# Reshaping a minibinder against a DUF3558 domain-containing protein

A glutamate on one of the target's strands stands out in this site, its acidic side chain meeting arginines from the starting binder. The target is a DUF3558 domain-containing protein from Blastococcus sp. CT_GayMR19, and the binder is a helical, 78-residue minibinder. All structures and outcomes here are computed predictions, unverified by measurement.

Target sequence: MGAPPPVEPCSLLGDEEMAGILSEQLPADEGAVTVTSESSSLGGGGTCTYSWTRDTWGEGSGKEFTITLMSPTDLTYSAAIGERTPIEGVGDEAFVTSENYFARVGDVVVHLVNLQETPEASVAVLTAAAGKL

Starting binder: FSPEEMIRMAERAKETLRAILEDLKDDEAENAVFLKKLIRQQIKVLDYVIEQGGKGPASPIYEAELLVARYERYKARQ

Backbone model:
Amino acid sequence: MGAPPPVEPCSLLGDEEMAGILSEQLPADEGAVTVTSESSSLGGGGTCTYSWTRDTWGEGSGKEFTITLMSPTDLTYSAAIGERTPIEGVGDEAFVTSENYFARVGDVVVHLVNLQETPEASVAVLTAAAGKL
Amino acid sequence: FSPEEMIRMAERAKETLRAILEDLKDDEAENAVFLKKLIRQQIKVLDYVIEQGGKGPASPIYEAELLVARYERYKARQ
């Protein structure tokens, strides 16, 4: 990112909003979703790390994923090697390659590392993040 | 960073990530399996940086650092 991201990455989807998205996408029988997040200045300050857990999970069983905002010229996006699977209806362009979900809205790219759940849950998070741009 | 510095950093990051893979080689917990997958993917990106002569922004190095930090959080919880 040559310039700072247009929004702080953790402010795109706050902890409660993210918990809501995950609760809607995931089976209810594993209990309530709790989310916390931390921003990182690595790579120009564009990354938010979300940590989350469910009531039925044991202590230390939480999962995490990241949302990074970047330029369309960033090699992570522009040279995303491997087969791309298009994602319809998200931003100006969206796709997944391996565990990396990308959505571009104008000059901003959202990079989501897979949630370790269903692809549908990852797409829902990607869609919501792109919608904030 | 100069292209030469980028190559050195990419090679160093690869060495660190490979050491993590060796440490986790027998760990079959869900989070360890997923982390290893991410690490293997990042090594391929770092190989690409080296193949391209170290040109471009430093984001592949920073993403490797994020994976090292994720590994450290994983180990701290054990």

That glutamate is the target's E64. The binder meets the site mainly through helices 2 and 3. Each mutant is made from, and compared with, the best design so far.

## F to I at position 34

Q: What is the binding outcome of F to I at position 34?

A: Predicted binding is impaired, so F34 stays. Its ring, on helix 2, rests against target E99, N114 and Q116, whereas the mutant cannot be placed reliably. A smaller, branched side chain probably cannot cover that surface.

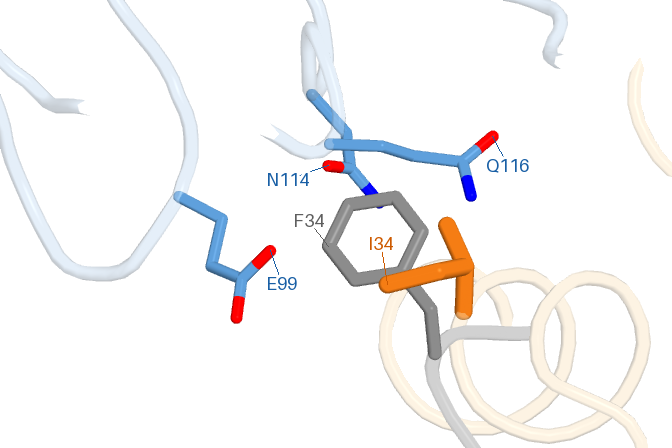
F to I at position 34 near target E99, N114 and Q116, with the old side chain gray, the new one orange and target residues blue. In every panel, a dashed line is a polar contact in that particular model; only those that persist from model to model count as bonds in the text.

## Q to H at position 41, R to F at position 70

Q: Are Q to H at position 41 and R to F at position 70 good or bad news together?

A: Good news: predicted binding rises, and both are carried forward. On helix 2, position 41 trades a hydrogen bond to target S98 for ring contacts with I81, S98 and N100. On helix 3, position 70 gives up hydrogen bonds to target Q116 and the E64 backbone, and now lies against E64, F65, T66 and N114.

Binder E30 and N31 lose their polar links, while L38 and Y48 gain contacts. Closer packing may outweigh the lost bonds, though this mutant cannot divide the credit.

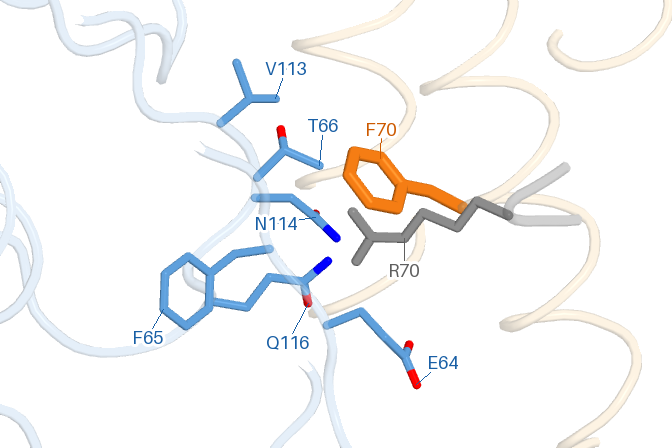
R to F at position 70, with target E64, F65, T66, N114 and Q116.

## Y to F at position 48

Q: How does Y to F at position 48 compare with the best design so far?

A: It matches it closely in predicted affinity, and Y48 stays. Either ring on helix 2 touches target L75 and A79, and phenylalanine also reaches I81. The hydroxyl seems dispensable on this nonpolar patch.

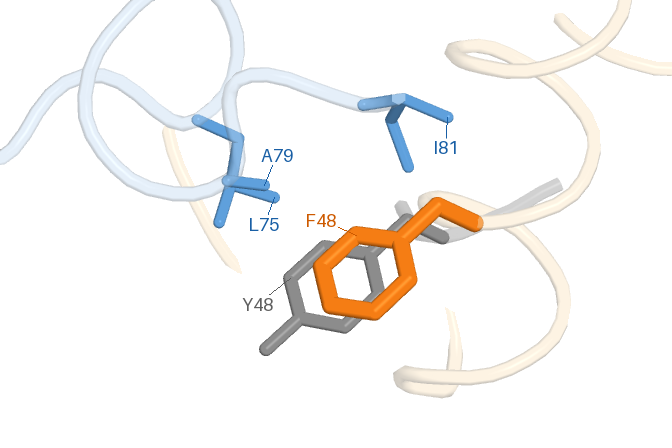
Y to F at position 48, with target L75, A79 and I81.

## L to M at position 38

Q: Which direction does binding move with L to M at position 38?

A: Sharply downward in the prediction, so L38 stays. This helix 2 leucine meets target E99, V113 and N114, and methionine loses E99. Leucine's branched shape may fit better than a flexible chain, although the contact change is modest for so large a drop.

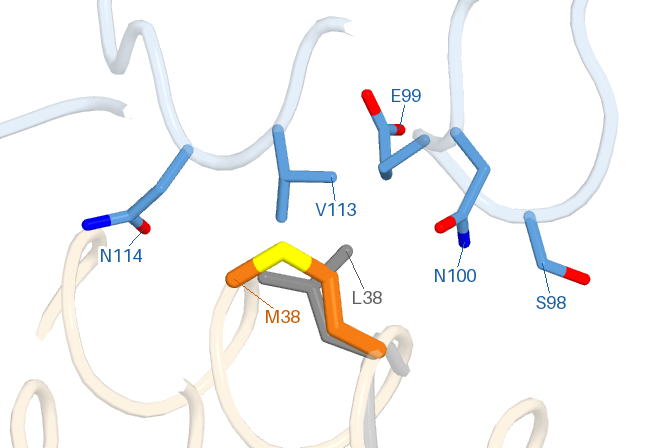
L to M at position 38, with target E99, V113 and N114.

## L to A at position 67

Q: Is L to A at position 67 predicted to strengthen or weaken binding?

A: It is predicted to weaken it greatly, so L67 stays. This leucine only grazes target V113, yet the mutant has no dependable bound arrangement. Target contacts do not explain this; perhaps leucine helps hold helix 3 in place.

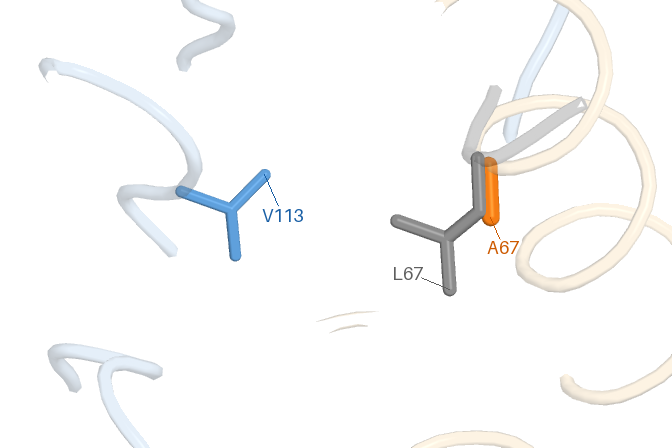
L to A at position 67, with target V113.

## V to T at position 45

Q: How would you characterise binding after V to T at position 45?

A: Predicted binding is essentially unchanged, and the substitution is not kept. Valine, on helix 2, brushes target L75, T76 and I81. Threonine brushes only I81, and binder Y48 loses touch with target L75. These similarly sized side chains probably both contribute little.

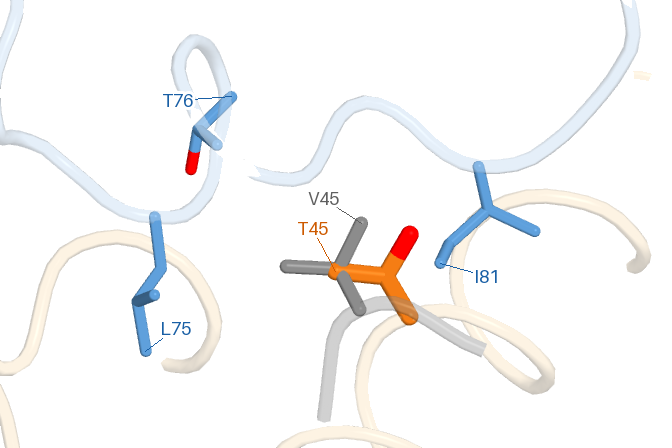
V to T at position 45, with target L75, T76 and I81.

## R to A at position 77

Q: Is R to A at position 77 good or bad news for binding?

A: Bad news: predicted binding suffers, so R77 stays. From helix 3, it forms a salt bridge with target E64 and lies against G62, hydrogen bonding to its backbone. Alanine makes no lasting contact, presumably lacking both reach and charge.

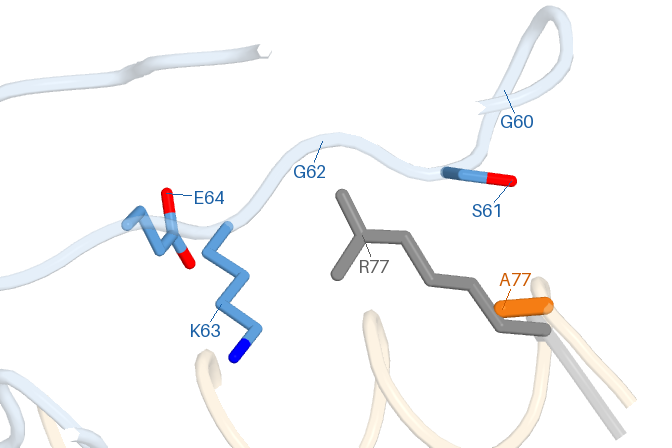
R to A at position 77, with target G60 through E64.

## H to T at position 41, Y to H at position 62

Q: How does combining H to T at position 41 with Y to H at position 62 compare with the best design so far?

A: It falls far short in predicted affinity, and neither is kept. Position 41 retains target S98 but loses I81 and N100. Position 62, on helix 3, retains target G43 but loses G44. Both side chains shrink, and either could contribute to the drop.

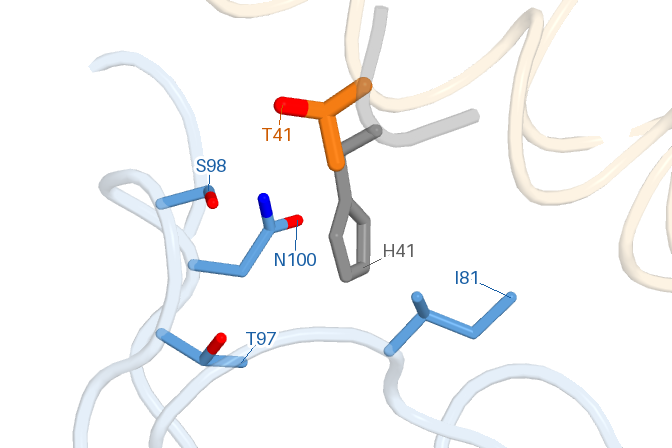
H to T at position 41, with target I81, T97, S98 and N100.

## V to L at position 45

Q: Which way does binding move with V to L at position 45?

A: Upward in the model, and L45 is carried forward. Where valine skims the target, leucine settles against its L75 and T76. The longer nonpolar side chain probably spans a gap that valine and threonine leave open.

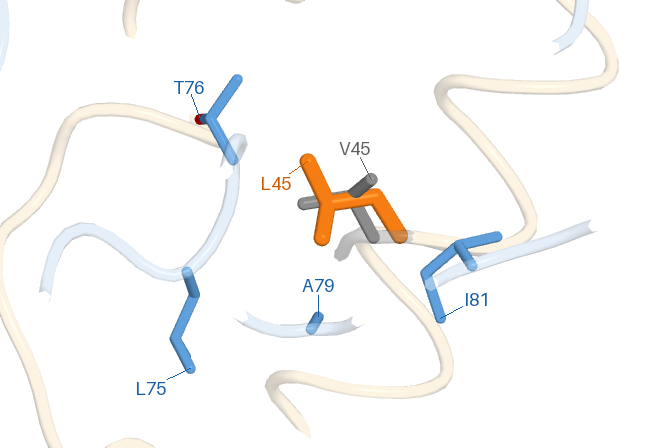
V to L at position 45, with target L75, T76, A79 and I81.

## S to G at position 59, P to R at position 60

Q: Do S to G at position 59 and P to R at position 60 together strengthen or weaken binding?

A: They are predicted to weaken it greatly, and neither is kept. Binder S59 hydrogen bonds to target D74 and T76, while binder P60 lightly touches target L75 and T76. The mutant's placement is uncertain. Losing the hydroxyl or disturbing the start of helix 3 could be responsible.

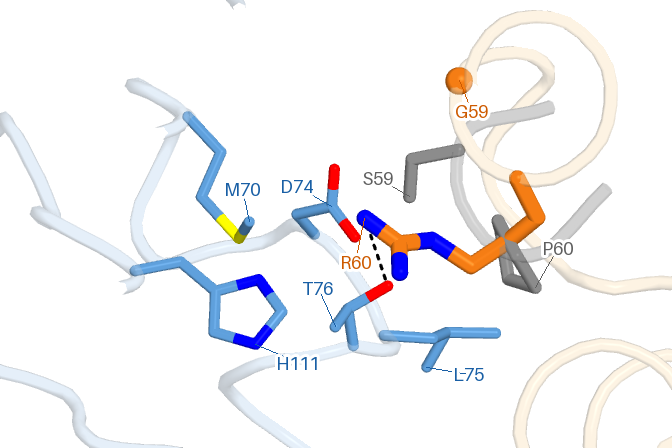
S to G at position 59 and P to R at position 60, with target D74, L75 and T76.

## R to L at position 73

Q: What is the binding outcome of R to L at position 73?

A: Predicted binding is severely impaired, and leucine is discarded. Arginine, on helix 3, lies against target E64, while the mutant finds no convincing fit. A shorter, uncharged side chain probably suits this acidic neighbour poorly.

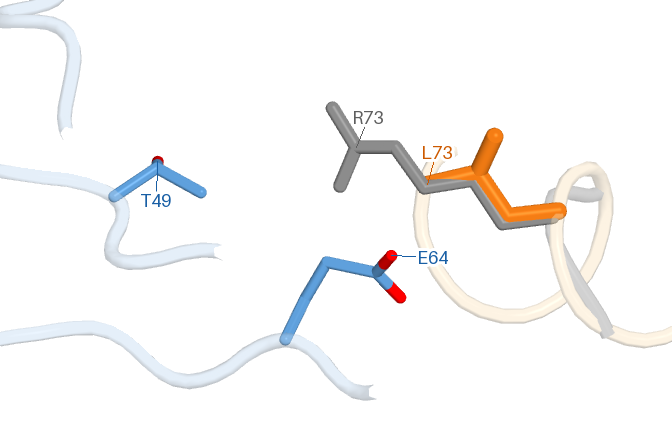
R to L at position 73, laid onto the earlier design's pose, with target T49 and E64.

## R to K at position 73

Q: Is R to K at position 73 good or bad news for binding?

A: Good news: predicted binding rises, and K73 is carried forward. Lysine preserves the positive charge and the contact with target E64. Elsewhere, binder E63 gains contact and a hydrogen bond with target T76, while binder R77 loses a hydrogen bond to the target's G60 backbone. The local contact does not explain the gain, which may reflect a small shift of helix 3.

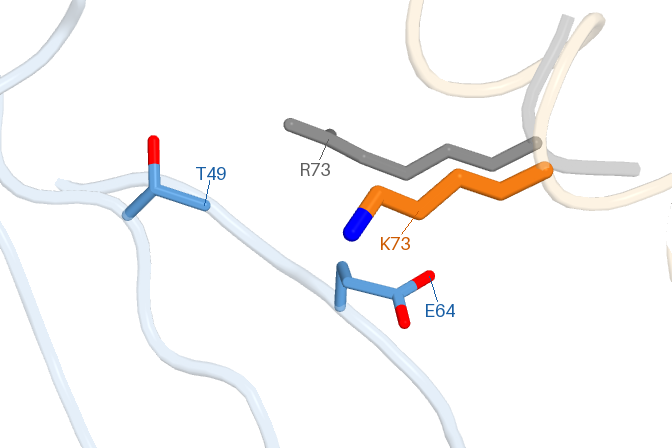
R to K at position 73, with target T49 and E64.

## S to Y at position 59, F to R at position 70

Q: How does pairing S to Y at position 59 with F to R at position 70 compare with the best design so far?

A: Its predicted affinity is far lower, and neither is kept. The mutant cannot be positioned with confidence. Tyrosine may crowd target D74 and T76, where serine hydrogen bonds, and arginine removes the ring lying across target E64, F65, T66 and N114. Their effects cannot be separated here.

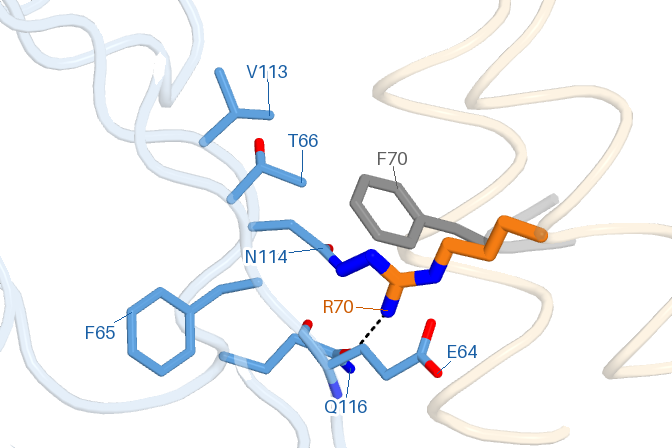
F to R at position 70, with target E64, F65, T66, N114 and Q116.

## Y to H at position 62, F to R at position 70

Q: Which direction does binding move with Y to H at position 62 plus F to R at position 70?

A: Steeply downward in the prediction, so neither is kept. Position 62 shifts from target L42 to G43 and G44. Position 70 keeps target N114 and forms a salt bridge with E64, but loses F65 and T66. Binder E63 and L66 also lose target T76 and T66, respectively. New polar links from binder N31 and K73 apparently do not compensate.

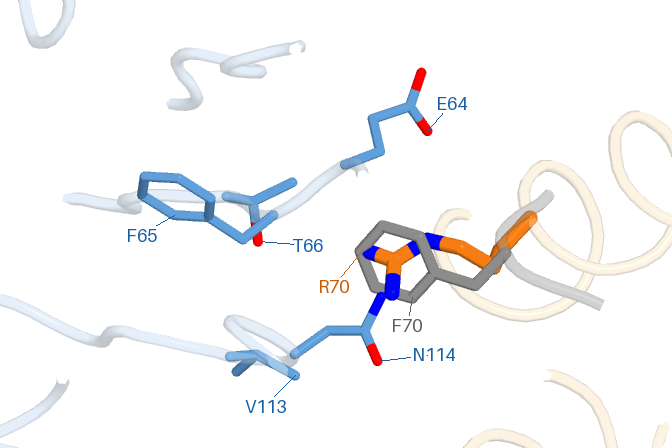
F to R at position 70, with target E64, F65, T66, V113 and N114.

## Y to H at position 62

Q: Is Y to H at position 62 alone predicted to strengthen or weaken binding?

A: Neither; predicted binding stays about the same, and Y62 remains. Histidine touches target G43 instead of L42, and binder E63 loses its hydrogen bond to target T76. This tolerance suggests that the earlier pairs containing this substitution suffer mainly from threonine at position 41 or arginine at position 70.

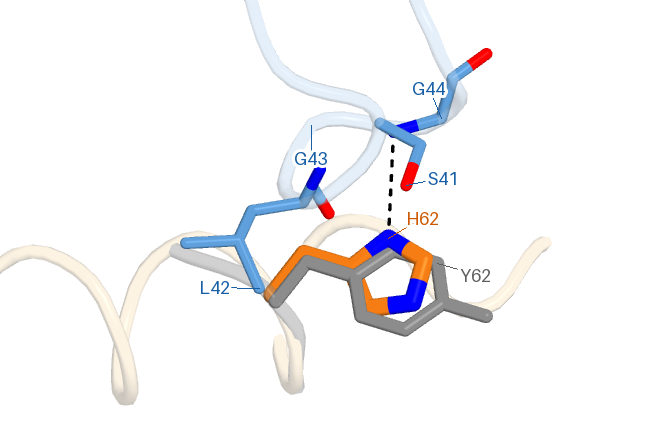
Y to H at position 62, with target S41, L42, G43 and G44.

## Y to D at position 62, F to R at position 70

Q: How would you characterise binding after Y to D at position 62 and F to R at position 70?

A: Predicted binding is severely impaired, and neither is kept. Aspartate retains target L42 and adds G43. Arginine hydrogen bonds to target T66 and touches N114, but loses E64 and F65. Binder K73 gains a salt bridge to target E64 as binder R77 loses its own. Removing the F70 ring is again a plausible cause, though aspartate may contribute.

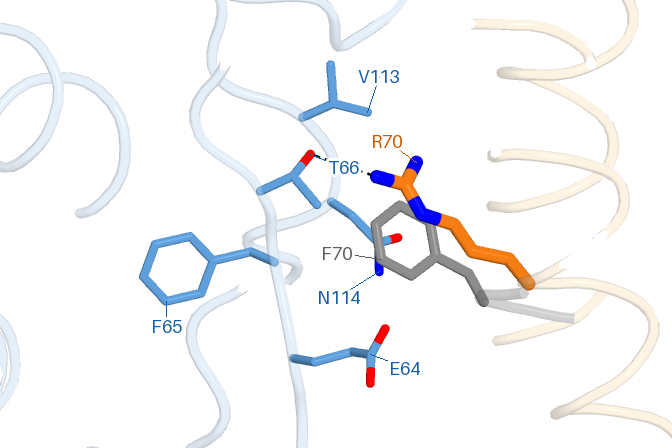
F to R at position 70, with target E64, F65, T66, V113 and N114.

## The overall best design

Final binder: FSPEEMIRMAERAKETLRAILEDLKDDEAENAVFLKKLIRHQIKLLDYVIEQGGKGPASPIYEAELLVAFYEKYKARQ

This design carries Q to H at position 41, V to L at position 45, R to F at position 70 and R to K at position 73. It is predicted to bind far better than the start, with a confidently modelled interface.

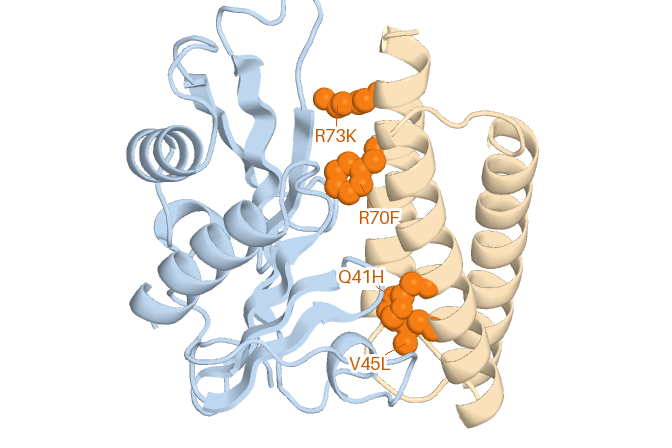
The final complex, with the target pale blue, the binder pale orange and side chains that differ from the start as orange spheres.

## What this target wants from a binder

On binder helix 2, the predictions favor rings and well-fitted leucines: F34 and L38 against target E99 and N114, H41 against target I81 and S98, and L45 against target L75 and T76.

On binder helix 3, they favor hydrogen bonding from S59 and E63 around target T76, an aromatic F70 across the target's E64 to T66 strand, and positive K73 and R77 beside target E64.

Binder position 48 tolerates phenylalanine, and position 62 tolerates histidine. The predictions argue against isoleucine at 34, methionine at 38, leucine at 73 and alanine at 67 or 77. On evidence from paired substitutions only, they also discourage threonine at 41, arginine at 70 and disturbing S59 and P60.